The target is an SRPBCC family protein from Nocardioidaceae.

Target sequence: MGPYVGGAAARAARGRRRAHPRPLRRGLRAAHRGEVLSVDFDVPAEVAFAFLTDPRNRPRWQSSLRRVERISPPTPGVGQHWVDVTVPGFRPAMETTVLTPPVQWTERGRWRSVRAELTLLFALRPGGCRVTAQARVTGWGPVGPLLTRLAPYAVSSDLRRAARLLSRNVTGQ

Starting minibinder sequence: MSEIAKILKKLIEIIAEMMEREFEKIDDSYGDGEKSYDELIKMAEKLGRLQFLYQLLVYMYDEEAEEE

Computed backbone of the complex, before any changes:
Amino acid sequence: MGPYVGGAAARAARGRRRAHPRPLRRGLRAAHRGEVLSVDFDVPAEVAFAFLTDPRNRPRWQSSLRRVERISPPTPGVGQHWVDVTVPGFRPAMETTVLTPPVQWTERGRWRSVRAELTLLFALRPGGCRVTAQARVTGWGPVGPLLTRLAPYAVSSDLRRAARLLSRNVTGQ
Amino acid sequence: MSEIAKILKKLIEIIAEMMEREFEKIDDSYGDGEKSYDELIKMAEKLGRLQFLYQLLVYMYDEEAEEE
């Protein structure tokens, strides 16, 4: 059943009640847009990329995720979709929209009127790689921009969790 | 599992439930159209504080479970 259809329909119905207010246009300092939040991994970019971008691994590193369901197709690729089952009980519909191993991965998520996009960029560094997260959240009028400003901290926290996990697996052979 | 880890696990679950309620409240309030931007922002700021606390508790839980 199309779990994404309900969210789109609900958004359309509610959208008519809120006239398009002027978006929050006042730019914050560039540092608050999440571009500065990177996490270093002590494994090769290929290893970090393969781990982080496979939906089957997401519950191991994303703190608010209980499991994923309905992964299709089973092999990573653009258009791979699944449902996150979050600890709080939400079930956003997820899709990989960019997959350029081992450099870039982008996913989109949809839950009711909320839309989120996460991009992970991988760069080489001595002893491993550096992963930079870019996130954008829209929906709920002024709340989307606020969540966008907060998301880099939450994503960076989870990436540090992933880095710790991968460090133990490599070094603890 | 240590007693501290068990307590942290319970707190994590409580905060997760509070976050779910806040998400639902924001969605309902936005859909009603009766709330001001200021009111929606206050709800979102509370959600942000809950998120911070949640991830702090998860970090503490991870550290506690690792020491076993």
């Amino acid at each position: 059943m199309g779990p994404y259809v309900g969210g789109a329909a609900a958004r359309a119905a509610r959208g008519r009640r809120r006239a398009h207010p002027r978006p929050l246009r006042r730019g914050l300092r560039a540092a608050h847009r999440g571009e500065v939040l990177s996490v270093d991994f002590d494994v090769p970019a290929e290893v970090a990329f393969a781990f982080l971008t496979d939906p089957r691994n997401r519950p191991r590193w994303q703190s608010s995720l209980r499991r994923v369901e309905r992964i299709s197709p089973p092999t990573p690729g653009v258009g791979q979709h699944w449902v996150d089952v979050t600890v709080p009980g939400f079930r956003p519909a997820m899709e990989t929209t960019v997959l350029t191993p081992p450099v870039q991965w982008t996913e989109r998520g949809r839950w009711r009127s909320v839309r989120a996009e996460l991009t992970l960029l991988f760069a080489l560094r001595p002893g491993g790689c550096r992963v930079t997260a870019q996130a954008r959240v829209t929906g709920w009028g002024p709340v989307g921009p606020l969540l966008t400003r907060l998301a880099p901290y939450a994503v960076s926290s989870d990436l540090r969790r992933a880095a710790r996990l991968l460090s133990r697996n490599v070094t603890g052979q | 599992m240590s007693e501290i880890a068990k307590i942290l696990k319970k707190l994590i679950e409580i905060i997760a439930e509070m976050m779910e309620r806040e998400f639902e409240k924001i969605d309902d309030s936005y859909g009603d159209g009766e709330k001001s931007y200021d009111e929606l922002i206050k709800m979102a700021e509370k959600l942000g504080r809950l998120q911070f606390l949640y991830q702090l508790l998860v970090y503490m839980y991870d550290e506690e479970a690792e020491e076993e």

All structures and binding outcomes here are predictions, with no affinity measurements behind them.

## Design 1: E66->L

The swap E66->L, in the binder's second helix, is predicted to be neutral against the starting sequence, which serves as the reference. Glutamate forms a salt bridge with target R168, whereas leucine only rests against that arginine. The charge pair therefore seems dispensable, at least while a nonpolar contact remains. The swap is not kept.

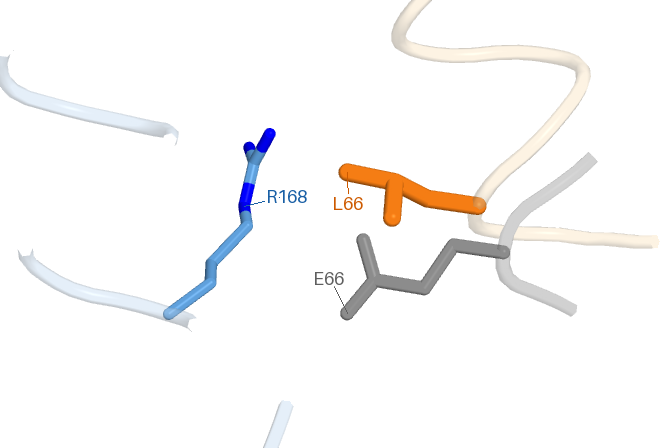
E66->L beside target R168, with the old side chain in gray, the new one in orange and target residues in blue. Throughout, dashed lines are the polar contacts of just the one model drawn; a bond that most other predictions lack is treated as absent in the text.

## Design 2: E20->S, G31->E, D62->Q

Together, E20->S, G31->E and D62->Q rank worse than the reference. In helix 1, S20 adds a hydrogen bond to the backbone of target P88, and E31 just grazes target S113. In helix 2, the uncharged Q62 still touches target R161 but lacks the aspartate's salt bridges to R161 and R164. Binder Q55 also trades its hydrogen bonds with target A154 and D158 for one with S63. The lost charge pairing is a plausible cost, though no swap is isolated.

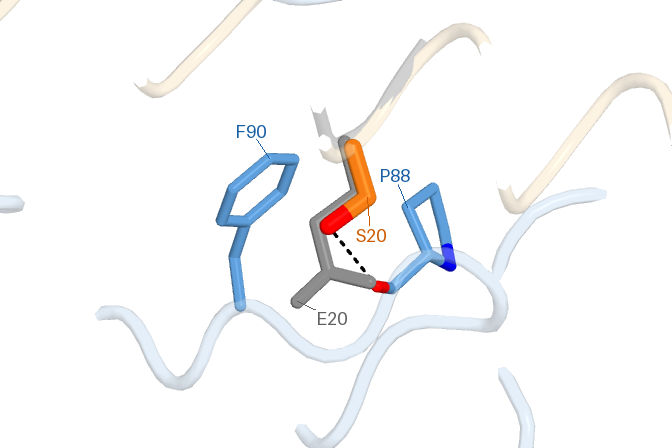
E20->S near target P88 and F90, with the old binder laid onto the new pose.

## Design 3: G33->W

The calculation strongly disfavors G33->W. Neither residue makes lasting contact with the target from this loop between the helices, yet the binder settles differently. Its F23 and D27 lose their respective contact and hydrogen bond with target W140, and its E24 loses a salt bridge to target R112. Glycine permits backbone angles that other residues resist, so the loop may need it to position the helices.

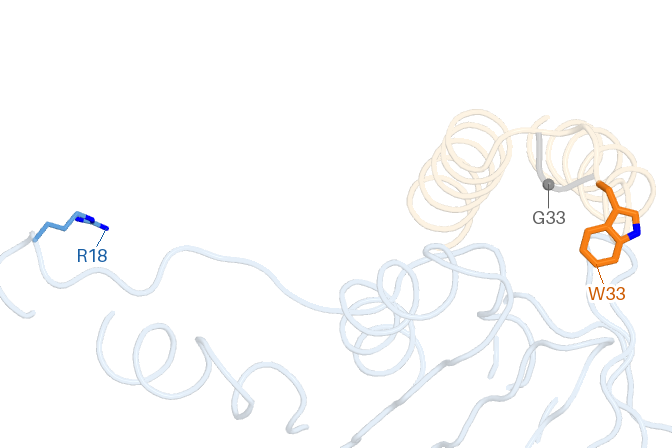
G33->W, shown with target R18.

## Design 4: F23->L, A44->S, Q55->V

Predicted affinity falls sharply with F23->L, A44->S and Q55->V, and the binder cannot be placed reliably. In the reference, F23 lies against the target's aromatic F90, W111 and W140, A44 meets target V143, and Q55 hydrogen-bonds to target D158 and the A154 backbone. Leucine is smaller, serine brings a hydroxyl to a nonpolar contact, and valine cannot make those side-chain bonds. Any of these could contribute.

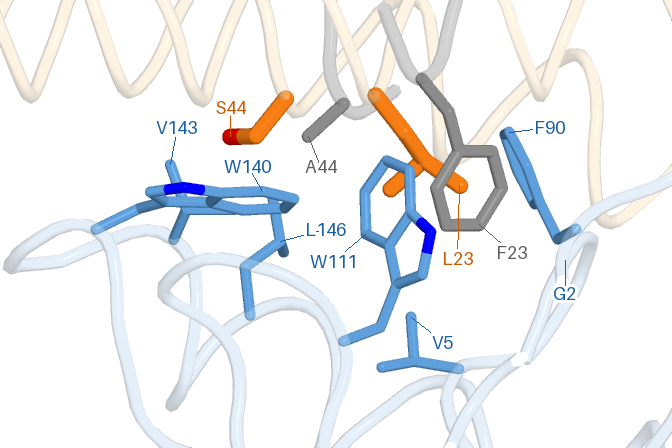
F23->L and A44->S, with target residues including F90, W111, W140 and V143.

## Design 5: A16->V, D27->E, Y59->F

The design carrying A16->V, D27->E and Y59->F ranks much lower. V16, in helix 1, makes fuller contact with target V87 than alanine does. E27 retains the salt bridge to target R112 but gives up the aspartate's contact and hydrogen bond with W140, while F59 loses the tyrosine's contact with target R164. The binder is repositioned, and its F23 also leaves W140, so the added contact at V87 apparently cannot offset these losses.

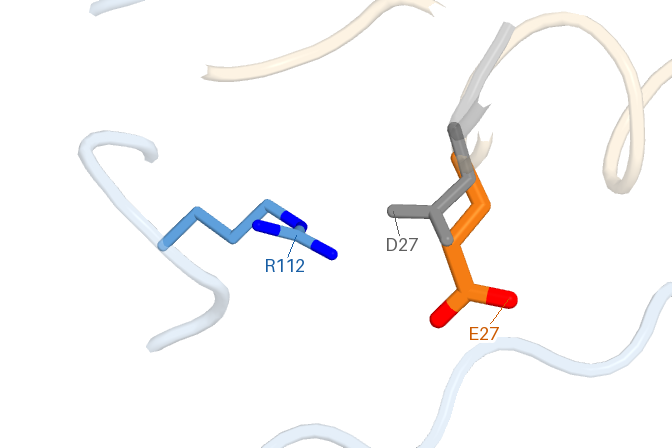
D27->E beside target R112, with the old binder superposed on the new pose.

## Design 6: Y37->M, I41->V, Q55->Y

Combining Y37->M, I41->V and Q55->Y, all in helix 2, is predicted to be highly deleterious. No trustworthy complex emerges, so only the old contacts offer clues. Y37 and I41 both cover target P142, and I41 also reaches L146. Valine may cover less of this nonpolar patch, and a bulky tyrosine may fit poorly where Q55 bonds to the target helix.

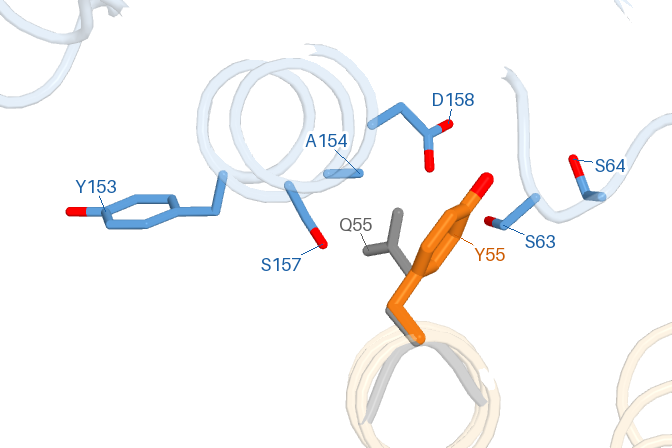
Q55->Y near target S63, A154 and D158, with the variant laid onto the earlier design's pose.

## Design 7: E20->Y, G31->L, Y54->F

With E20->Y, G31->L and Y54->F, predicted affinity falls. Y20 extends the glutamate's contact with target P88 to F90, and L31 brushes target S113. F54 stays against target S63 and S64 but, lacking a hydroxyl, loses the hydrogen bond to the S63 backbone. The binder also moves, separating its F23 from target F90 and breaking the bond from its Q55 to target D158. The cost cannot be assigned to one swap.

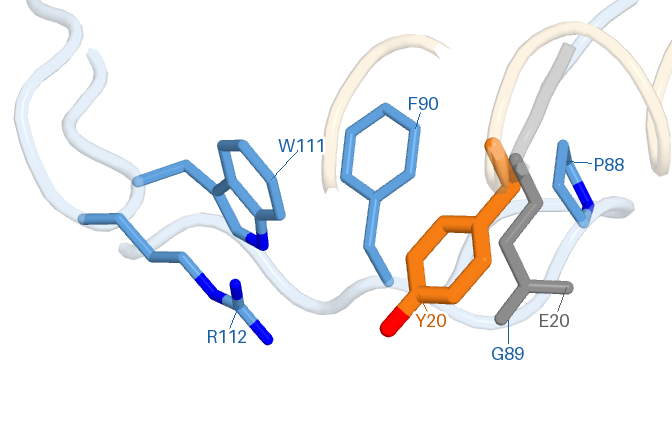
E20->Y with target P88, F90, W111 and R112.

## Design 8: G31->K

On its own, G31->K is disfavored by the calculation. Glycine has no persistent target contact here, and lysine only skims target R112 and S113. Binder D27 gains hydrogen bonds to S113, but on the other helix Q55 loses its bonds to target A154 and D158, and Y59 leaves target R164. Designs with glutamate, leucine or lysine here all rank lower, which suggests that added bulk matters more than charge.

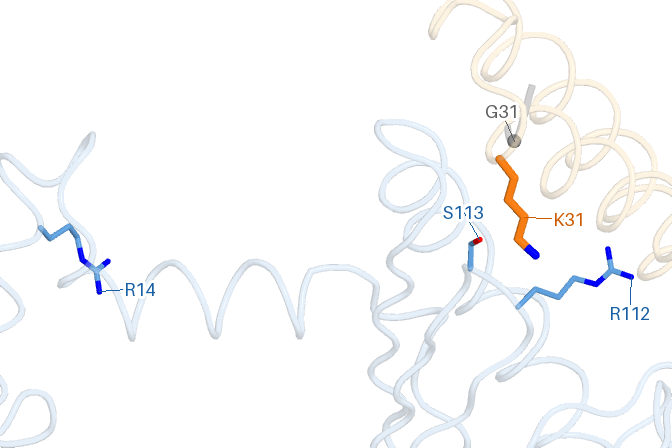
G31->K near target R14, R112 and S113.

## Design 9: I26->Y

The single swap I26->Y ranks far worse and leaves the binding mode uncertain. In the reference, this helix 1 isoleucine sits against target W140, along with binder F23, D27 and Y30. A longer aromatic side chain with a polar tip probably cannot fit that space, although there is no dependable structure to confirm it.

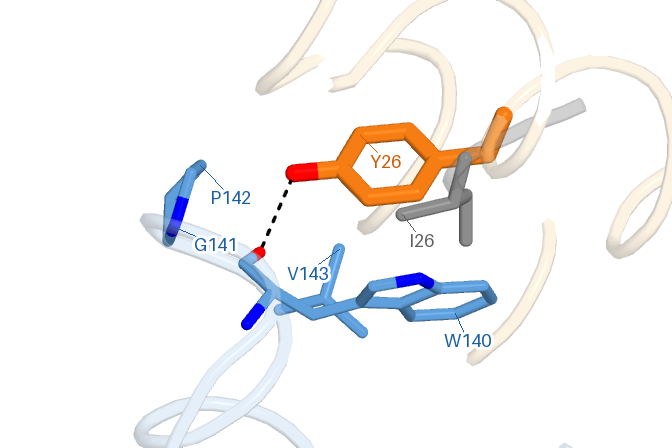
I26->Y beside target W140, G141, P142 and V143.

## Design 10: A16->P, E45->K, Q55->K

The calculation heavily disfavors A16->P, E45->K and Q55->K together, and finds no convincing placement. A16 and E45 have only marginal contacts, with target V87 and P88 and with L146 respectively. However, proline tends to disrupt a helix, and the lysines add positive charge against an arginine-rich target. K55 could in principle pair with target D158, but it cannot reproduce the geometry of glutamine's amide.

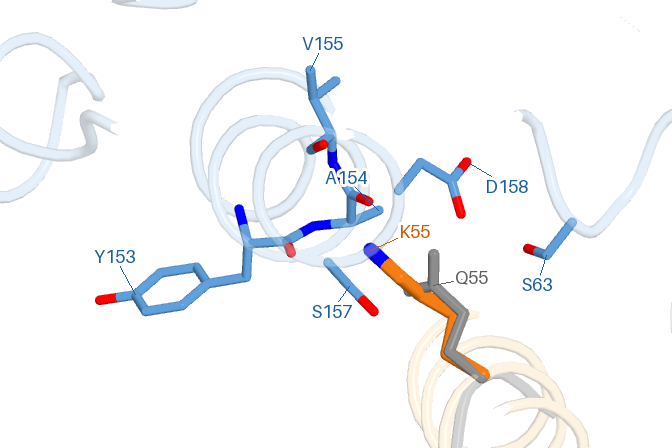
Q55->K near target A154, S157 and D158, with the variant superposed on the earlier design's pose.

## Design 11: E20->R, S36->T, Y37->D

With E20->R, S36->T and Y37->D, predicted affinity rises. R20 keeps the contact with target P88 and adds F90, a ring that suits arginine's long chain and flat, charged tip. Loop residue 36 stays clear of the target as either serine or threonine, and D37 touches target P142 as tyrosine does. The F90 contact may help, but Y20 also makes it in a lower-ranking design, and none of these swaps is tested alone. All three are carried forward in the new reference.

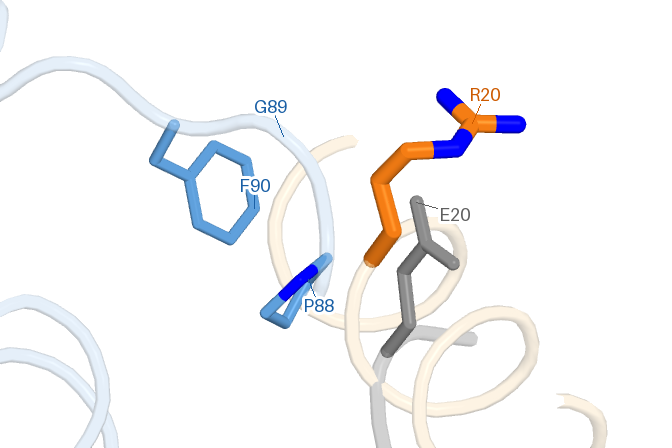
E20->R with target P88, G89 and F90.

## Design 12: F23->M

F23->M ranks higher than the updated reference. Methionine keeps the contacts with target F90, W111 and W140 and drops the one phenylalanine makes with target V5. The contacts alone do not explain the gain. A flexible, sulfur-containing chain may settle among these rings more easily than rigid phenylalanine or branched leucine. This design becomes the reference.

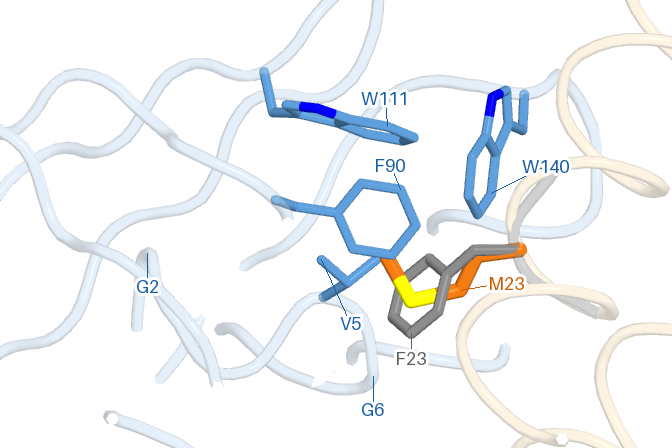
F23->M among target V5, F90, W111 and W140.

## Design 13: D27->E, E45->I, Q55->N

The set D27->E, E45->I and Q55->N is predicted to be strongly deleterious. E27 stays bonded to target W140 and gains hydrogen bonds to S113, but it now touches R112 without a salt bridge. I45 loses the glutamate's faint contact with target L146. Asparagine, shorter than glutamine, no longer reaches target A154 or D158 from position 55. Polar anchors are thus lost on both helices, which may explain the drop.

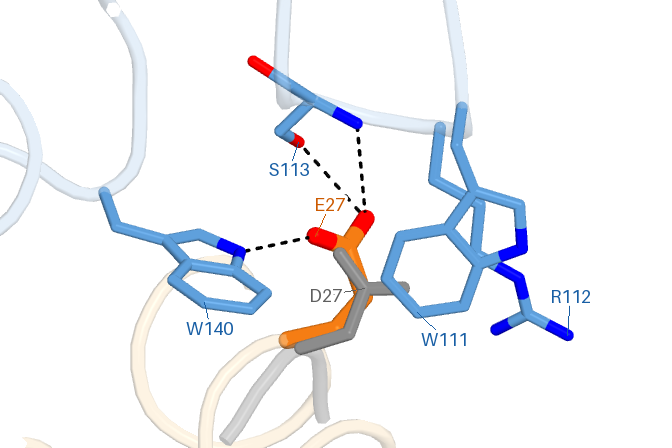
D27->E with target W111, R112, S113 and W140.

## Design 14: D27->E, G48->A, F52->L

When D27->E is joined by G48->A and F52->L, the design ranks worse than the reference. E27 again exchanges the salt bridge to target R112 for hydrogen bonds to S113. In helix 2, G48 and F52 have no stable target contacts, whereas A48 meets target A9, A10 and A13, with backbone hydrogen bonds to A9 and A10, and L52 meets target R14. These additions near the target's N-terminus do not yield a net benefit.

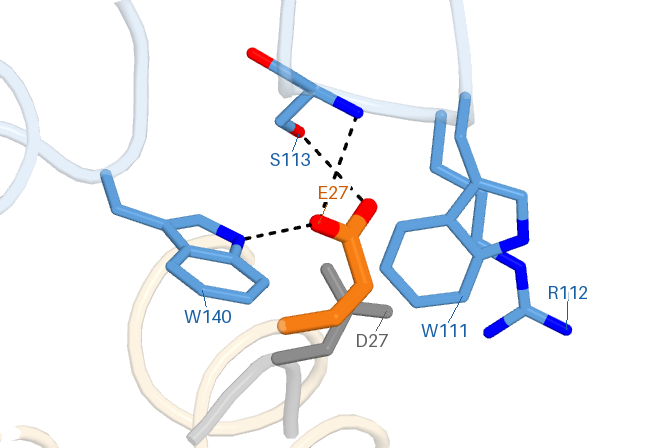
D27->E beside target R112 and S113, with W111 and W140 also drawn.

## Design 15: G48->A

Alone, G48->A leaves the ranking essentially unchanged. Like glycine, the alanine makes no consistent target contact, so its interactions in design 14 appear to depend on that context. Alanine generally suits a helix better than glycine, but no advantage shows here, and the reference keeps G48.

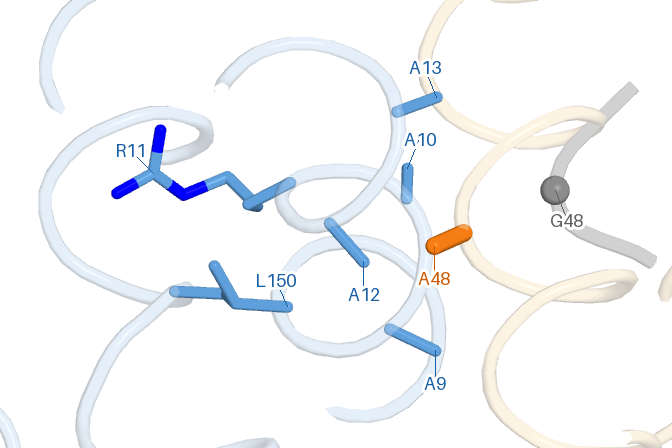
G48->A, shown with target A9 through A13 and L150.

## Design 16: F52->L

Predicted affinity falls with F52->L alone. Phenylalanine has no sustained target contact and leucine merely brushes target A10, so the interface offers no clear explanation. The larger ring may help support the binder's own fold.

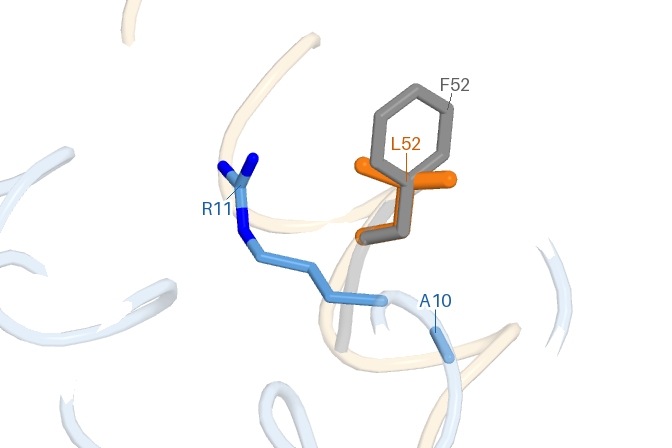
F52->L near target A10 and R11.

## Design 17: R20->L, L40->I, Q51->H

R20->L, L40->I and Q51->H together rank far lower. L20 keeps target F90 but exchanges P88 for G89, and I40 contacts target W140 where leucine contacts P142. H51 meets target G7 and A10, replacing glutamine's light touch on A154. The binder sits differently, with its I41 and A44 losing target L146 and V143. Weaker coverage of this nonpolar patch is a likely cost, though the responsible swap is unclear.

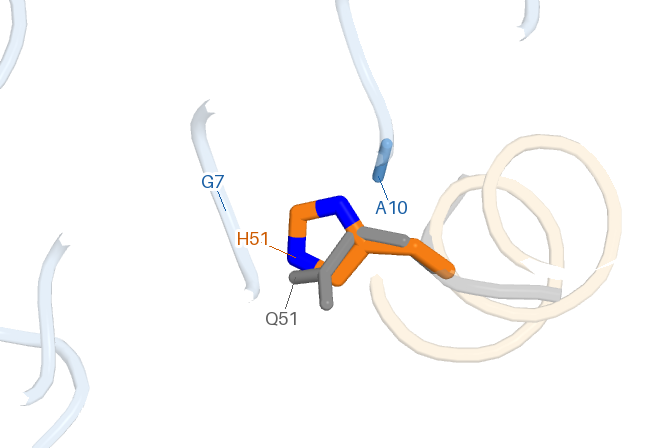
Q51->H near target G7 and A10, with the old binder laid onto the new pose.

## Design 18: D27->E

By itself, D27->E is strongly disfavored by the calculation. The longer side chain keeps the hydrogen bond to target W140 and adds contact with W111 and bonds to S113, but loses the R112 salt bridge. Farther away, binder L40 leaves target P142, and binder Q55 swaps its bonds to target A154 and D158 for one to S157. Every design with E27 loses either the R112 salt bridge or the W140 bond, suggesting that aspartate has the length needed to hold both.

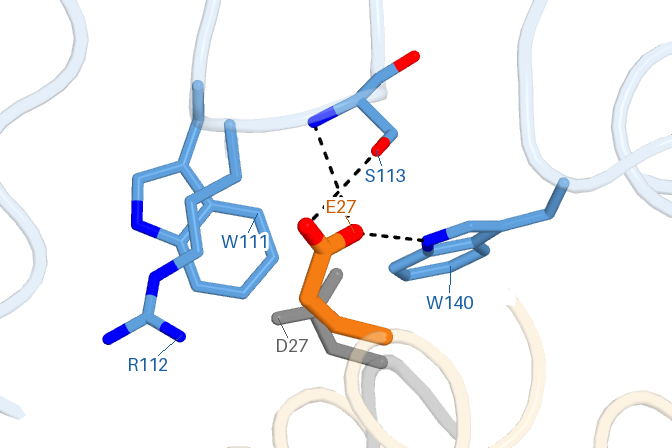
D27->E among target W111, R112, S113 and W140.

## What the predictions favor

Design 12 is the best overall. It carries E20->R, F23->M, S36->T and Y37->D, ranks better than the start, and has a confidently predicted interface.

Final sequence: MSEIAKILKKLIEIIAEMMRREMEKIDDSYGDGEKTDDELIKMAEKLGRLQFLYQLLVYMYDEEAEEE

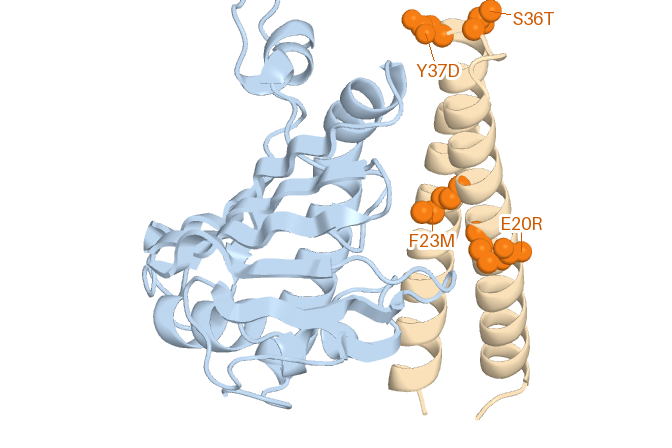
The final complex, with the target in pale blue, the binder in pale orange and the side chains that differ from the start as orange spheres.

On binder helix 1, the predictions favor close-fitting side chains around the target's aromatic residues: methionine at 23 against F90, W111 and W140, and isoleucine at 26 against W140. Aspartate at 27 links target R112 and W140, supported by a salt bridge from binder E24 to R112. Arginine at 20 covers target P88 and F90, though its benefit is seen only alongside T36 and D37.

On helix 2, the favored pattern starts with nonpolar L40, I41 and A44 over target P142, V143 and L146. Polar groups follow: Y54 bonds to the target's S63 backbone, Q55 to its A154 backbone and D158, and D62 pairs with its R161 and R164. Every design replacing one of these binder residues ranks lower, but always with other swaps present, so their individual importance is inferred. Positions 48 and 66 tolerate alanine and leucine respectively.

The clearest things to avoid are tyrosine at 26, glutamate at 27, large side chains in place of G31 or G33, and leucine at 52. Extra contacts alone do not raise predicted affinity, and the calculations favor designs that keep both helices anchored at once.